# Editing an antibody Fv against a Methylophaga peptidase

The starting design is an antibody Fv that sits against a helix and a neighbouring strand of its target, a peptidase from Methylophaga. All structures here are predicted, and the binding outcomes are computed from them, not measured.

Target: MKKPLNAILQGLGLLMMTAFISGPVVADDVSHSEARMLRESGKILPLETIIEKAKAYRKGEVIDTELERDDGMLVYEIEILDEQGRVWELEFDATNGDLLELELDD

Starting design: VH: EVQLVESGGGLVQPGRSLRLSCTASGFTFDPPRMDWVRQAPGKGLEWVAEILLVRDKSHTEYAESVKGRFTISRDDSKSIVYLQMNSLRTEDTALYYCTRREDEVTYGGSVFGMIVWGKGTTVTVSS VL: DIQMTQSPSSVSASVGDRVTITCRASQSVESFLNWYQQKPGKAPKLLIYKASSLQSGVPSRFSGSGSGTDFTLTISSLQPEDFASYFCQQMYQGKLTFGGGTKVEME

Predicted structure:
């Protein structure tokens, strides 16, 4: 699942104060236009080749794909729904294709 | 230069156990996926088991013919993959290969296959 | 498990012949199909991956085609070193299966 990027400071009523609503600081989604630019420039591997690799690890239907930025690292996240109805999360380094995570989603 | 060497084969009676070893050099096991493949005398190839280490988690899969009897494991400090074979049967008689499964992707495409193989170690299960 | 049916089980051929070997999967493996060559007393050698991609160092007389369930390995002009057994292998999911093999032998 995608994690929101948030740091919002909210203020008090009559005094103009900003206060931040702090959620957990998590990996950021990369915009569709940025993702396209990265792929077209050759800075990250094509999504379709990452999907091929993911399917070699788990039989099933790819139900979600995301490109995220996690502490400066670009990561493809692939979710596969297997034949037993379980969802597997696979994460790949977007620049070299290394498998970083293979987990059954709860 | 990547090399794989199997050992631990031999003649055993049905119902007994045997542990095969596969020594790897010229690469780390992370992220390479390692497999055992066997070949009965005069027969074709049969995939037996795989092991993949992702960070500190091992992921394993087995052929149905060996599930529950065989266990694949690895010792990263020694660069060794093991195949523990329990409750051996005559149909387990084969030449056992360890192999490295390639699943590399690049900008030019992807490569999937078993490129590096050992010479194999023979297991004979006979009364 | 996905069953791989390979045919013929053997073929007699002469140097220079065109040899065609087929492989059928019991369900779609998309293009996740490999071809291996095995000579007596040797480990298998990867020839073709992803149905049609030629592995590095493999002569161009070898080619692969197909997708889904039906696949073909072709040797356009058989050479003396090509007398061997050939195996297809699906690599669609984590559980792999091989075809039964095709022995190519001298006529």
């Amino acid at each position: 699942m995608k994690k929101p990027l948030n740091a919002i400071l909210q203020g008090l009523g009559l005094l103009m104060m900003t206060a931040f609503i702090s959620g957990p600081v998590v990996a950021d989604d990369v915009s569709h236009s940025e993702a396209r630019m990265l792929r077209e420039s050759g800075k990250i591997l094509p999504l379709e080749t990452i999907i091929e690799k993911a399917k070699a690890y788990r039989k099933g239907e790819v139900i979600d794909t995301e490109l995220e930025r996690d502490d400066g690292m670009l990561v493809y996240e692939i979710e596969i729904l297997d034949e037993q109805g379980r969802v597997w999360e696979l994460e790949f380094d977007a620049t070299n294709g290394d498998l970083l995570e293979l987990e059954l989603d709860d | 230069e990547v090399q794989l060497v199997e050992s631990g084969g031999g003649l055993v009676q049905p119902g007994r156990s045997l542990r095969l070893s596969c020594t790897a050099s010229g690469f780390t096991f992370d992220p390479p996926r390692m497999d055992w493949v066997r070949q009965a005398p005069g027969k074709g190839l049969e995939w037996v088991a795989e092991i993949l280490l992702v960070r500190d988690k091992s992921h394993t899969e087995y052929a149905e013919s060996v599930k529950g009897r065989f266990t694949i494991s690895r010792d990263d400090s020694k660069s060794i993959v093991y195949l523990q074979m329990n409750s051996l049967r005559t149909e387990d008689t084969a030449l056992y290969y360890c192999t490295r499964r390639e699943d590399e992707v690049t900008y030019g495409g992807s490569v999937f296959g078993m490129i590096v193989w050992g010479k194999g170690t023979t297991v004979t299960v006979s009364s | 498990d996905i069953q791989m049916t390979q045919s013929p089980s053997s073929v007699s051929a002469s140097v220079g012949d065109r040899v065609t070997i087929t492989c059928r999967a019991s369900q779609s493996v998309e293009s996740f199909l490999n071809w291996y060559q095995q000579k007596p007393g040797k480990a298998p050698k990867l020839l073709i991956y992803k149905a049609s991609s030629l592995q590095s160092g493999v002569p161009s007389r070898f080619s692969g085609s197909g997708s889904g369930t039906d696949f073909t390995l072709t040797i356009s002009s058989l050479q003396p070193e090509d007398f061997a057994s050939y195996f297809c292998q699906q690599m669609y999911q984590g559980k792999l299966t091989f075809g039964g093999g095709t022995k190519v032998e001298m006529e």

Numbering is sequential along each chain, not by an antibody scheme. Heavy-chain CDR3 lies along the target helix around T49, E52, K53 and Y57, while heavy-chain CDR2 reaches the strand at L100 to E103. Light-chain E30 and K50 form salt bridges with target K55 and E52, respectively.

1. Do heavy-chain F29S and F112I, with light-chain K95H, strengthen or weaken the complex? They are predicted to weaken it. Of the three, only F112 had steady target contacts, lying against E52 and K53. Losing its flat ring may matter, but the variant cannot be placed reliably and the edits are not separated.

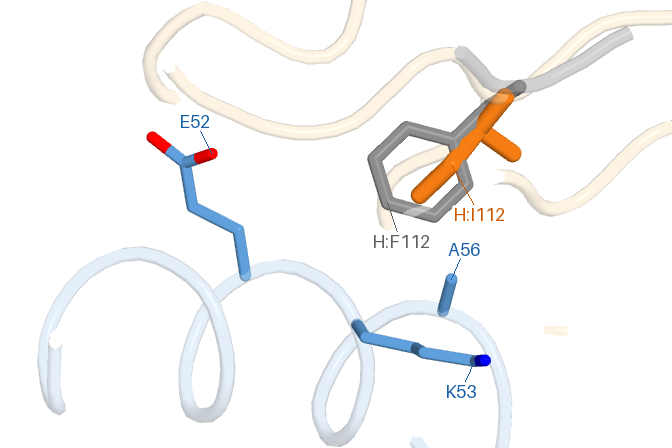
Heavy-chain F112I near target E52, K53 and A56, with the old side chain gray, the new one orange and target residues blue. These views use one predicted model apiece and draw its polar contacts as dashes; some don't hold up in repeat predictions, and the text doesn't count them.

2. Say we build heavy-chain R33W, D103P and V105I into the starting design: gain, loss or no real change? A predicted loss, with no dependable pose. R33 rested on target Y57, V105 on L45, T49 and K53, and D103 hydrogen-bonded to K53 and Y57. Proline has neither a backbone NH nor a polar side chain, so it probably disrupts that bonding.

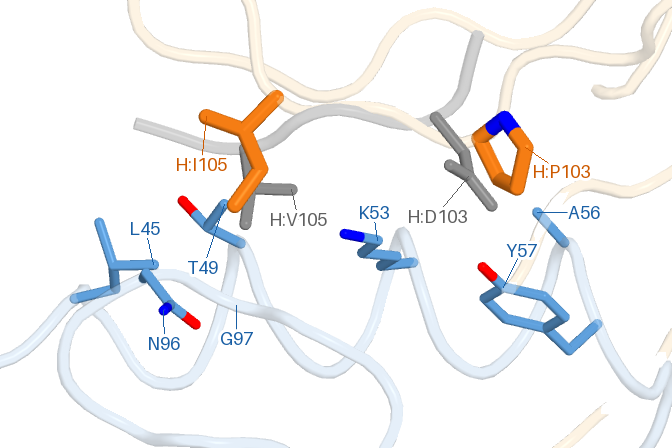
Heavy-chain V105I and D103P near target L45, T49, K53 and Y57.

3. Does heavy-chain P31H, with light-chain E30Q and F32Y, loosen or tighten the grip? The modelled grip loosens, and the binder's placement becomes uncertain. E30 paired with target K55 and F32 lay against E52 and K55, while P31 had no steady contact. Neutral glutamine cannot keep the salt bridge, which is one plausible cost.

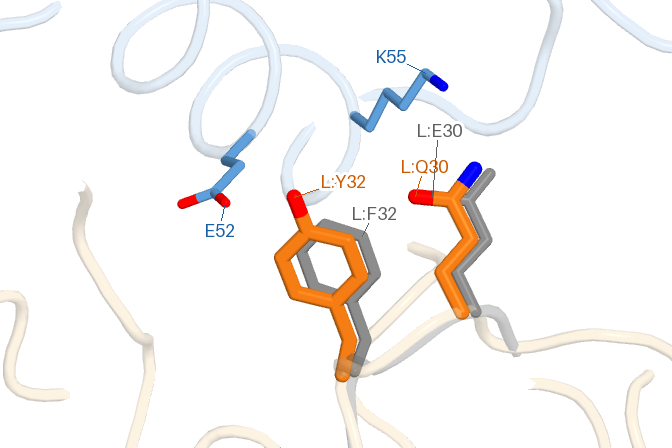
Light-chain F32Y and E30Q beside target E52 and K55.

4. Is the combination of heavy-chain H59A and F112Y with light-chain G94R affinity-enhancing, affinity-reducing or neutral? It is computed to be strongly affinity-reducing. Alanine removes the ring that met target L102, tyrosine adds a hydroxyl near E52 and K53, and arginine needs room where glycine only grazed A56 and Y57. With no trustworthy pose, each remains a suspect.

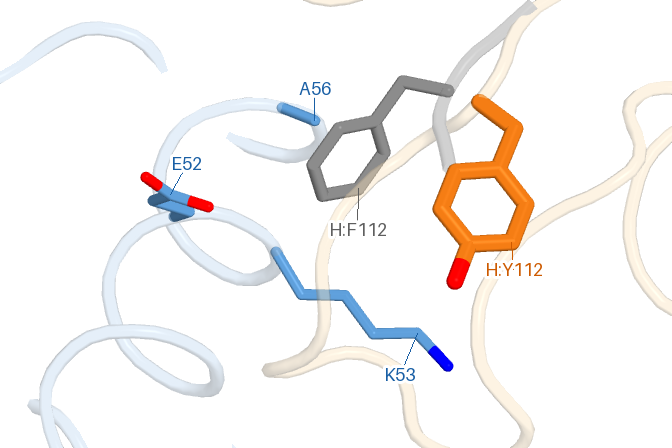
Heavy-chain F112Y, laid onto the earlier design's pose, near target E52, K53 and A56.

5. What would you expect from heavy-chain R33P, R101P and V105T? Expect much weaker binding, with no settled pose. The arginines lay by target Y57 and A56, and two prolines could reshape their loops. Threonine also brings a polar group to the spot where valine nestled against target L45, T49 and K53.

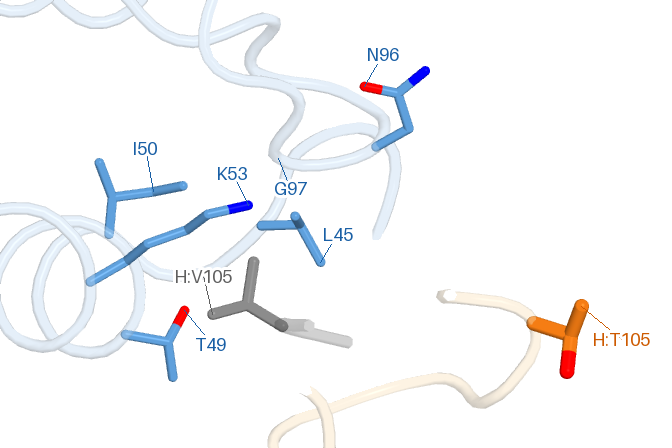
Heavy-chain V105T, laid onto the earlier design's pose, near target L45, T49 and K53.

6. Are heavy-chain Y107P and light-chain Q27D and M91N good or bad news for binding? Good news: predicted binding rises. Tyrosine touched target G42, L45 and P46, whereas proline keeps only L45. D27 loses a faint contact with target K59, and N91 brushes A56 as methionine did. These contacts do not explain the gain, though proline may steady the loop. All three edits carry forward into the best design so far.

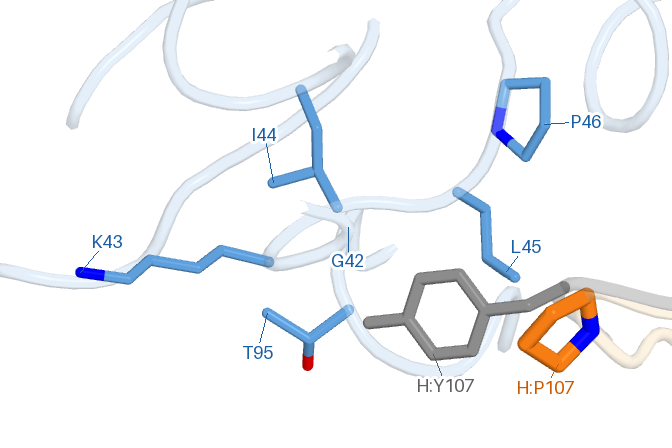
Heavy-chain Y107P beside target G42, L45 and P46.

7. Do heavy-chain H59W and light-chain K50S and G94W strengthen or weaken this new complex? They weaken it in the prediction. W59 spreads over target W88, L102 and E103 but lacks histidine's hydrogen bond to the L102 backbone. S50 gives up the salt bridge to target E52, and W94 only skims Y57 and R58. The added bulk seems not to repay the lost polar contacts.

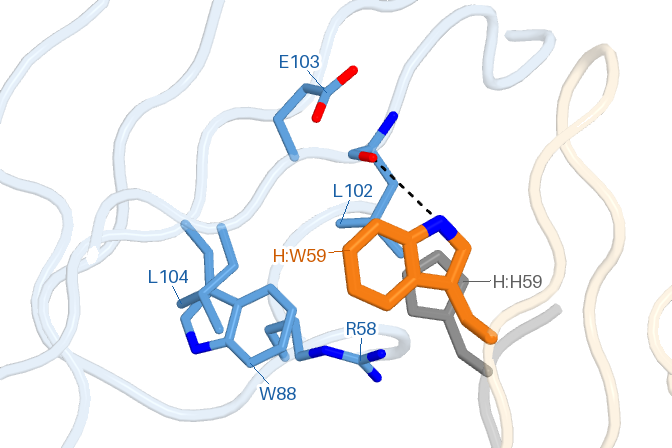
Heavy-chain H59W near target W88, L102 and E103.

8. Say we introduce heavy-chain H59M with light-chain F32D and Y92D: gain, loss or no real change? A large predicted loss, leaving the pose unresolved. F32 covered target E52, K55 and A56, and Y92 leaned on K59. Aspartates remove both rings, and D32 may repel target E52. Methionine also cannot reproduce histidine's hydrogen bond to target L102.

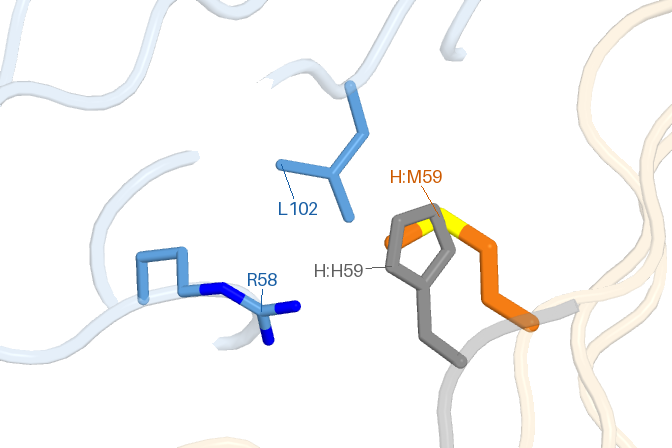
Heavy-chain H59M near target R58 and L102.

9. Do heavy-chain L52W and H59M, with light-chain Y92W, loosen or tighten the grip? They are predicted to loosen it. W52 adds target L102 to its contacts with Y57 and L99, and W92 stays on K59. However, M59 has no steady hold on the target, and heavy-chain D103 stops packing against Y57. Those losses may outweigh the new contacts.

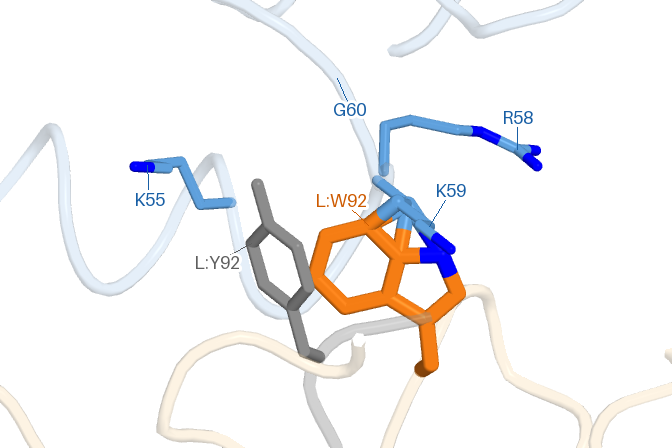
Light-chain Y92W near target K55, R58, K59 and G60.

10. How would you classify heavy-chain P32W and R33V with light-chain E30Q: enhancing, reducing or neutral? They sharply reduce predicted affinity, and no reliable pose emerges. R33 hydrogen-bonded to the backbone of target A56 and lay on Y57, which P32 just brushed. Valine's side chain cannot make that bond, and glutamine again removes the charge facing target K55. Both may contribute.

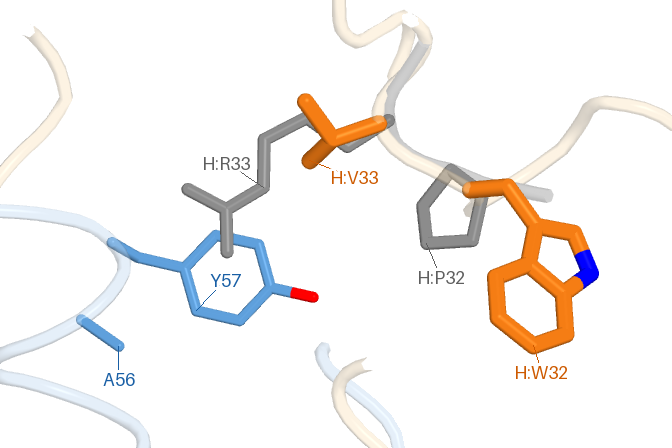
Heavy-chain R33V and P32W, laid onto the earlier design's pose, beside target A56 and Y57.

11. What should we expect from heavy-chain V105H with light-chain F32H and Y92H? Much weaker binding is expected. The old side chains covered target L45 and parts of several lysines, K53, K55 and K59. Histidine is more polar and may suit leucine and the lysines' hydrocarbon stems poorly, although the new arrangement is too uncertain to read.

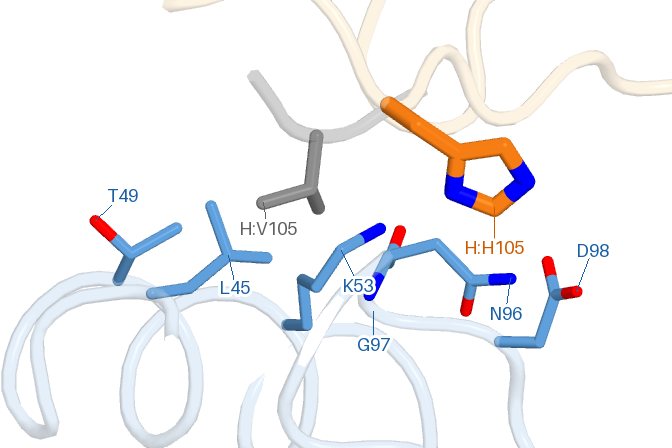
Heavy-chain V105H near target L45, T49 and K53.

12. Is heavy-chain S110G, with light-chain F32M and N91Q, good or bad news? Bad news: modelled binding suffers. Glycine drops serine's hydrogen bond to target E52. M32 keeps E52 but loses K55 and A56, while Q91 still only grazes A56. Heavy-chain D103 and F112 also lose some packing, suggesting a looser fit along the helix.

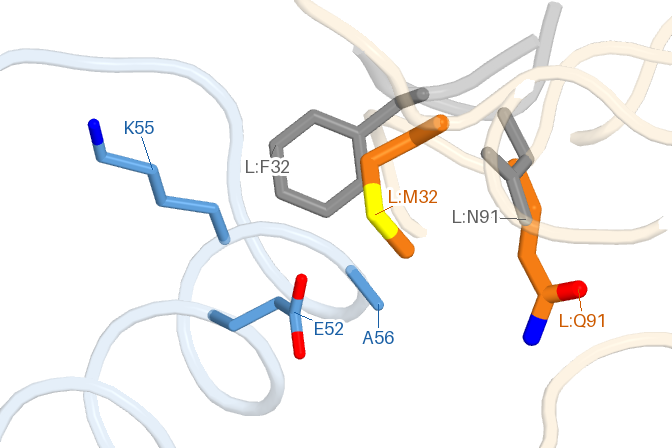
Light-chain F32M and N91Q beside target E52, K55 and A56.

13. Do heavy-chain P32Y and light-chain D27Q and Q93G strengthen or weaken the complex? They are predicted to strengthen it greatly. Where Q93 leaned on target K59, G93 forms a backbone-to-backbone hydrogen bond with K55, perhaps because glycine lets the loop approach more closely. Y32 has no steady contact, and the restored Q27 only brushes target K59 and E83. The glycine is an appealing explanation, but this round does not isolate it. All three edits enter the best design so far.

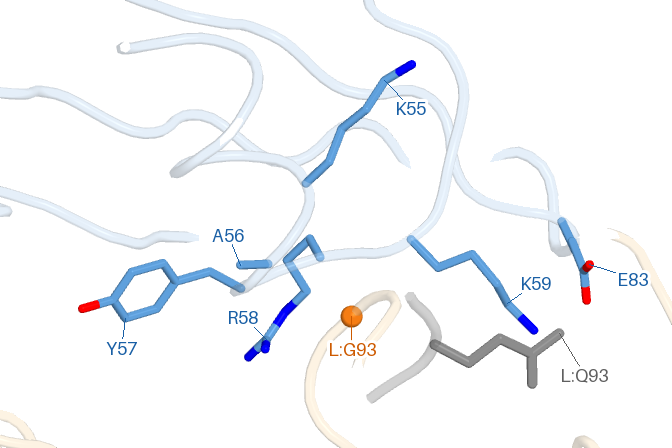
Light-chain Q93G near target K55, A56 and K59.

14. Say we now add heavy-chain H59D and F112L with light-chain F32K: gain, loss or no real change? A large computed loss, with no credible placement. Both phenylalanines lay against target E52 and A56, and H59 held L102. All three rings disappear, and the new lysine may be repelled by target K55.

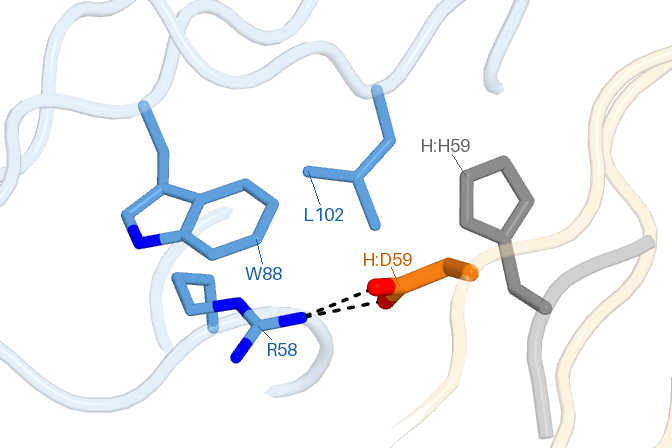
Heavy-chain H59D near target R58, W88 and L102.

15. Does heavy-chain H59Y, with light-chain N91V and Y92Q, loosen or tighten the grip? The predicted grip loosens. Y59 preserves the hydrogen bond to target L102 and adds contact with W88, while V91 remains at the fringe of A56. Q92 keeps target K59 but loses tyrosine's packing on K55 and its hydrogen bond to the G60 backbone. That may be the main cost, despite new light-chain contacts with K59.

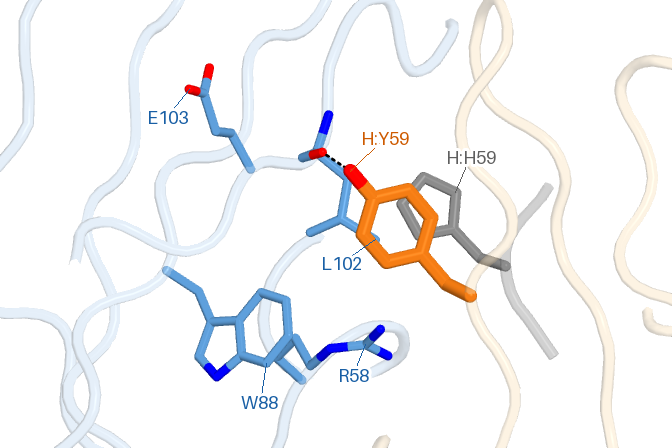
Heavy-chain H59Y near target W88, L102 and E103.

16. Are heavy-chain R101Q and V105I with light-chain G93D affinity-enhancing, affinity-reducing or neutral? Strongly affinity-reducing, by prediction. I105 meets the same target residues as valine, and Q101 loses only a glancing contact with A56. D93 loses the backbone hydrogen bond to target K55, and packing slips elsewhere at L45, K55 and Y57. This supports a role for the glycine without proving it.

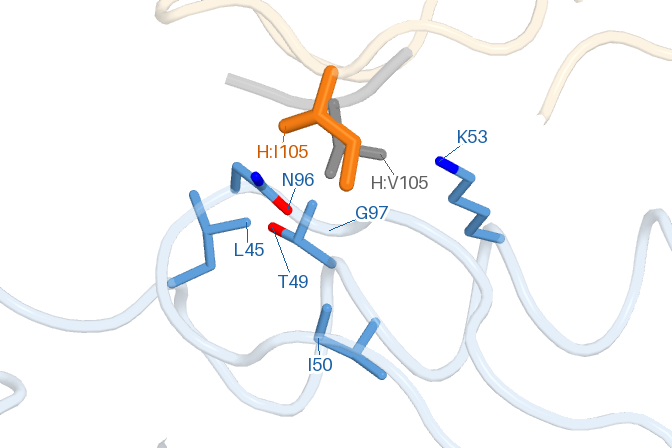
Heavy-chain V105I near target L45, T49 and K53.

17. What would you expect from heavy-chain S110R and F112K with light-chain K50Y? Expect far weaker binding. None of the new residues holds the target steadily, so the salt bridge to E52 and the ring over E52, K53 and A56 are gone. The binder shifts: heavy-chain D103 loses its bonds to target K53 and Y57, and heavy-chain R33 approaches target R58, a probably unfavorable meeting of positive charges.

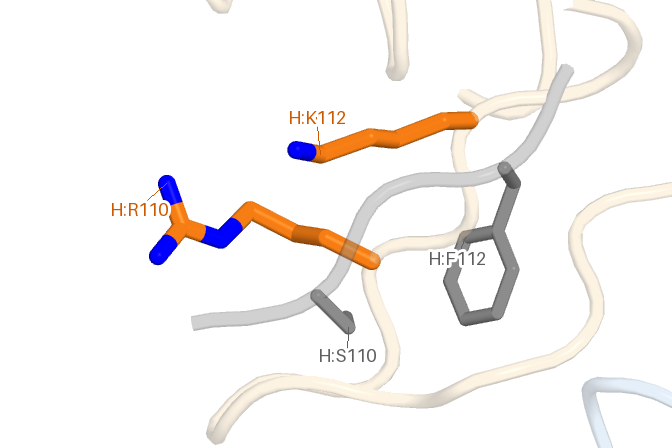
Heavy-chain F112K and S110R, with the old binder laid onto the new pose and no target residue near enough to draw.

18. Are heavy-chain D103E and S110N with light-chain E30D good or bad news? Neither: predicted binding is about the same. E103 keeps the hydrogen bonds to target K53 and Y57, and D30 keeps the salt bridge to K55. N110 bonds to target E52, which serine only grazed, and to the T49 backbone. Lost packing at target K53 and L45 may offset that gain. These edits are not kept.

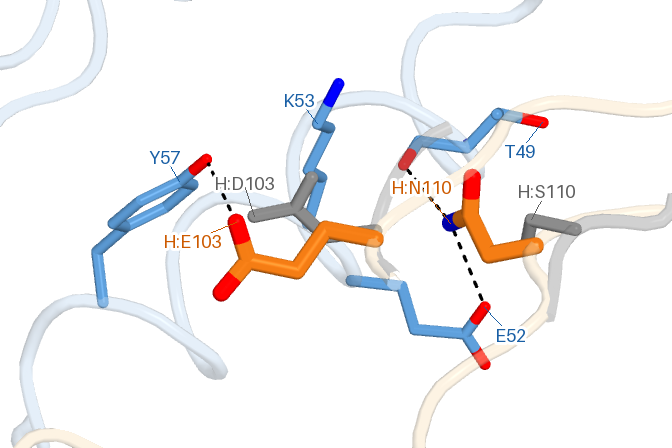
Heavy-chain D103E and S110N near target T49, E52, K53 and Y57.

The best design overall comes from round 13 and is predicted to bind far better than the start, with a confidently modelled interface. It carries heavy-chain P32Y and Y107P and light-chain M91N and Q93G, with light-chain position 27 back at glutamine.

Final design: VH: EVQLVESGGGLVQPGRSLRLSCTASGFTFDPYRMDWVRQAPGKGLEWVAEILLVRDKSHTEYAESVKGRFTISRDDSKSIVYLQMNSLRTEDTALYYCTRREDEVTPGGSVFGMIVWGKGTTVTVSS VL: DIQMTQSPSSVSASVGDRVTITCRASQSVESFLNWYQQKPGKAPKLLIYKASSLQSGVPSRFSGSGSGTDFTLTISSLQPEDFASYFCQQNYGGKLTFGGGTKVEME

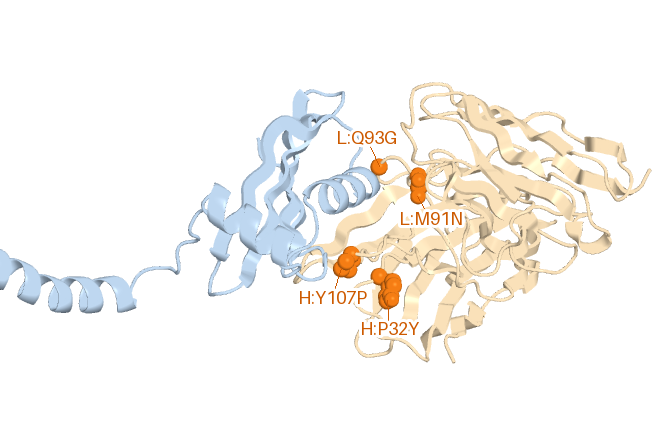
The whole final complex, with the target pale blue, the binder pale orange and side chains that differ from the start as orange spheres.

Against this target, the predictions favor aromatic and nonpolar cover along the helix. Heavy-chain F112 and light-chain F32 lie over target E52 and A56, light-chain Y92 meets K55 and K59, and the small heavy-chain V105 sits by L45. Complementary charges flank that cover: an acid at light-chain 30 for target K55, light-chain K50 for E52, and heavy-chain R55 for E101.

They also favor hydrogen bonds to the target's backbone, from heavy-chain R33 to A56, heavy-chain H59 to L102, light-chain Y92 to G60 and light-chain G93 to K55. An acid at heavy-chain 103 holds target K53 and Y57, and either aspartate or glutamate appears workable.

Since every round changed several residues together, the cautions are inferences: avoid putting charges in place of the interface rings, removing the salt bridges, swapping hydrogen-bonding residues for proline, or adding a side chain at light-chain 93. Larger residues that simply touch more of the target are no assurance of better predicted binding.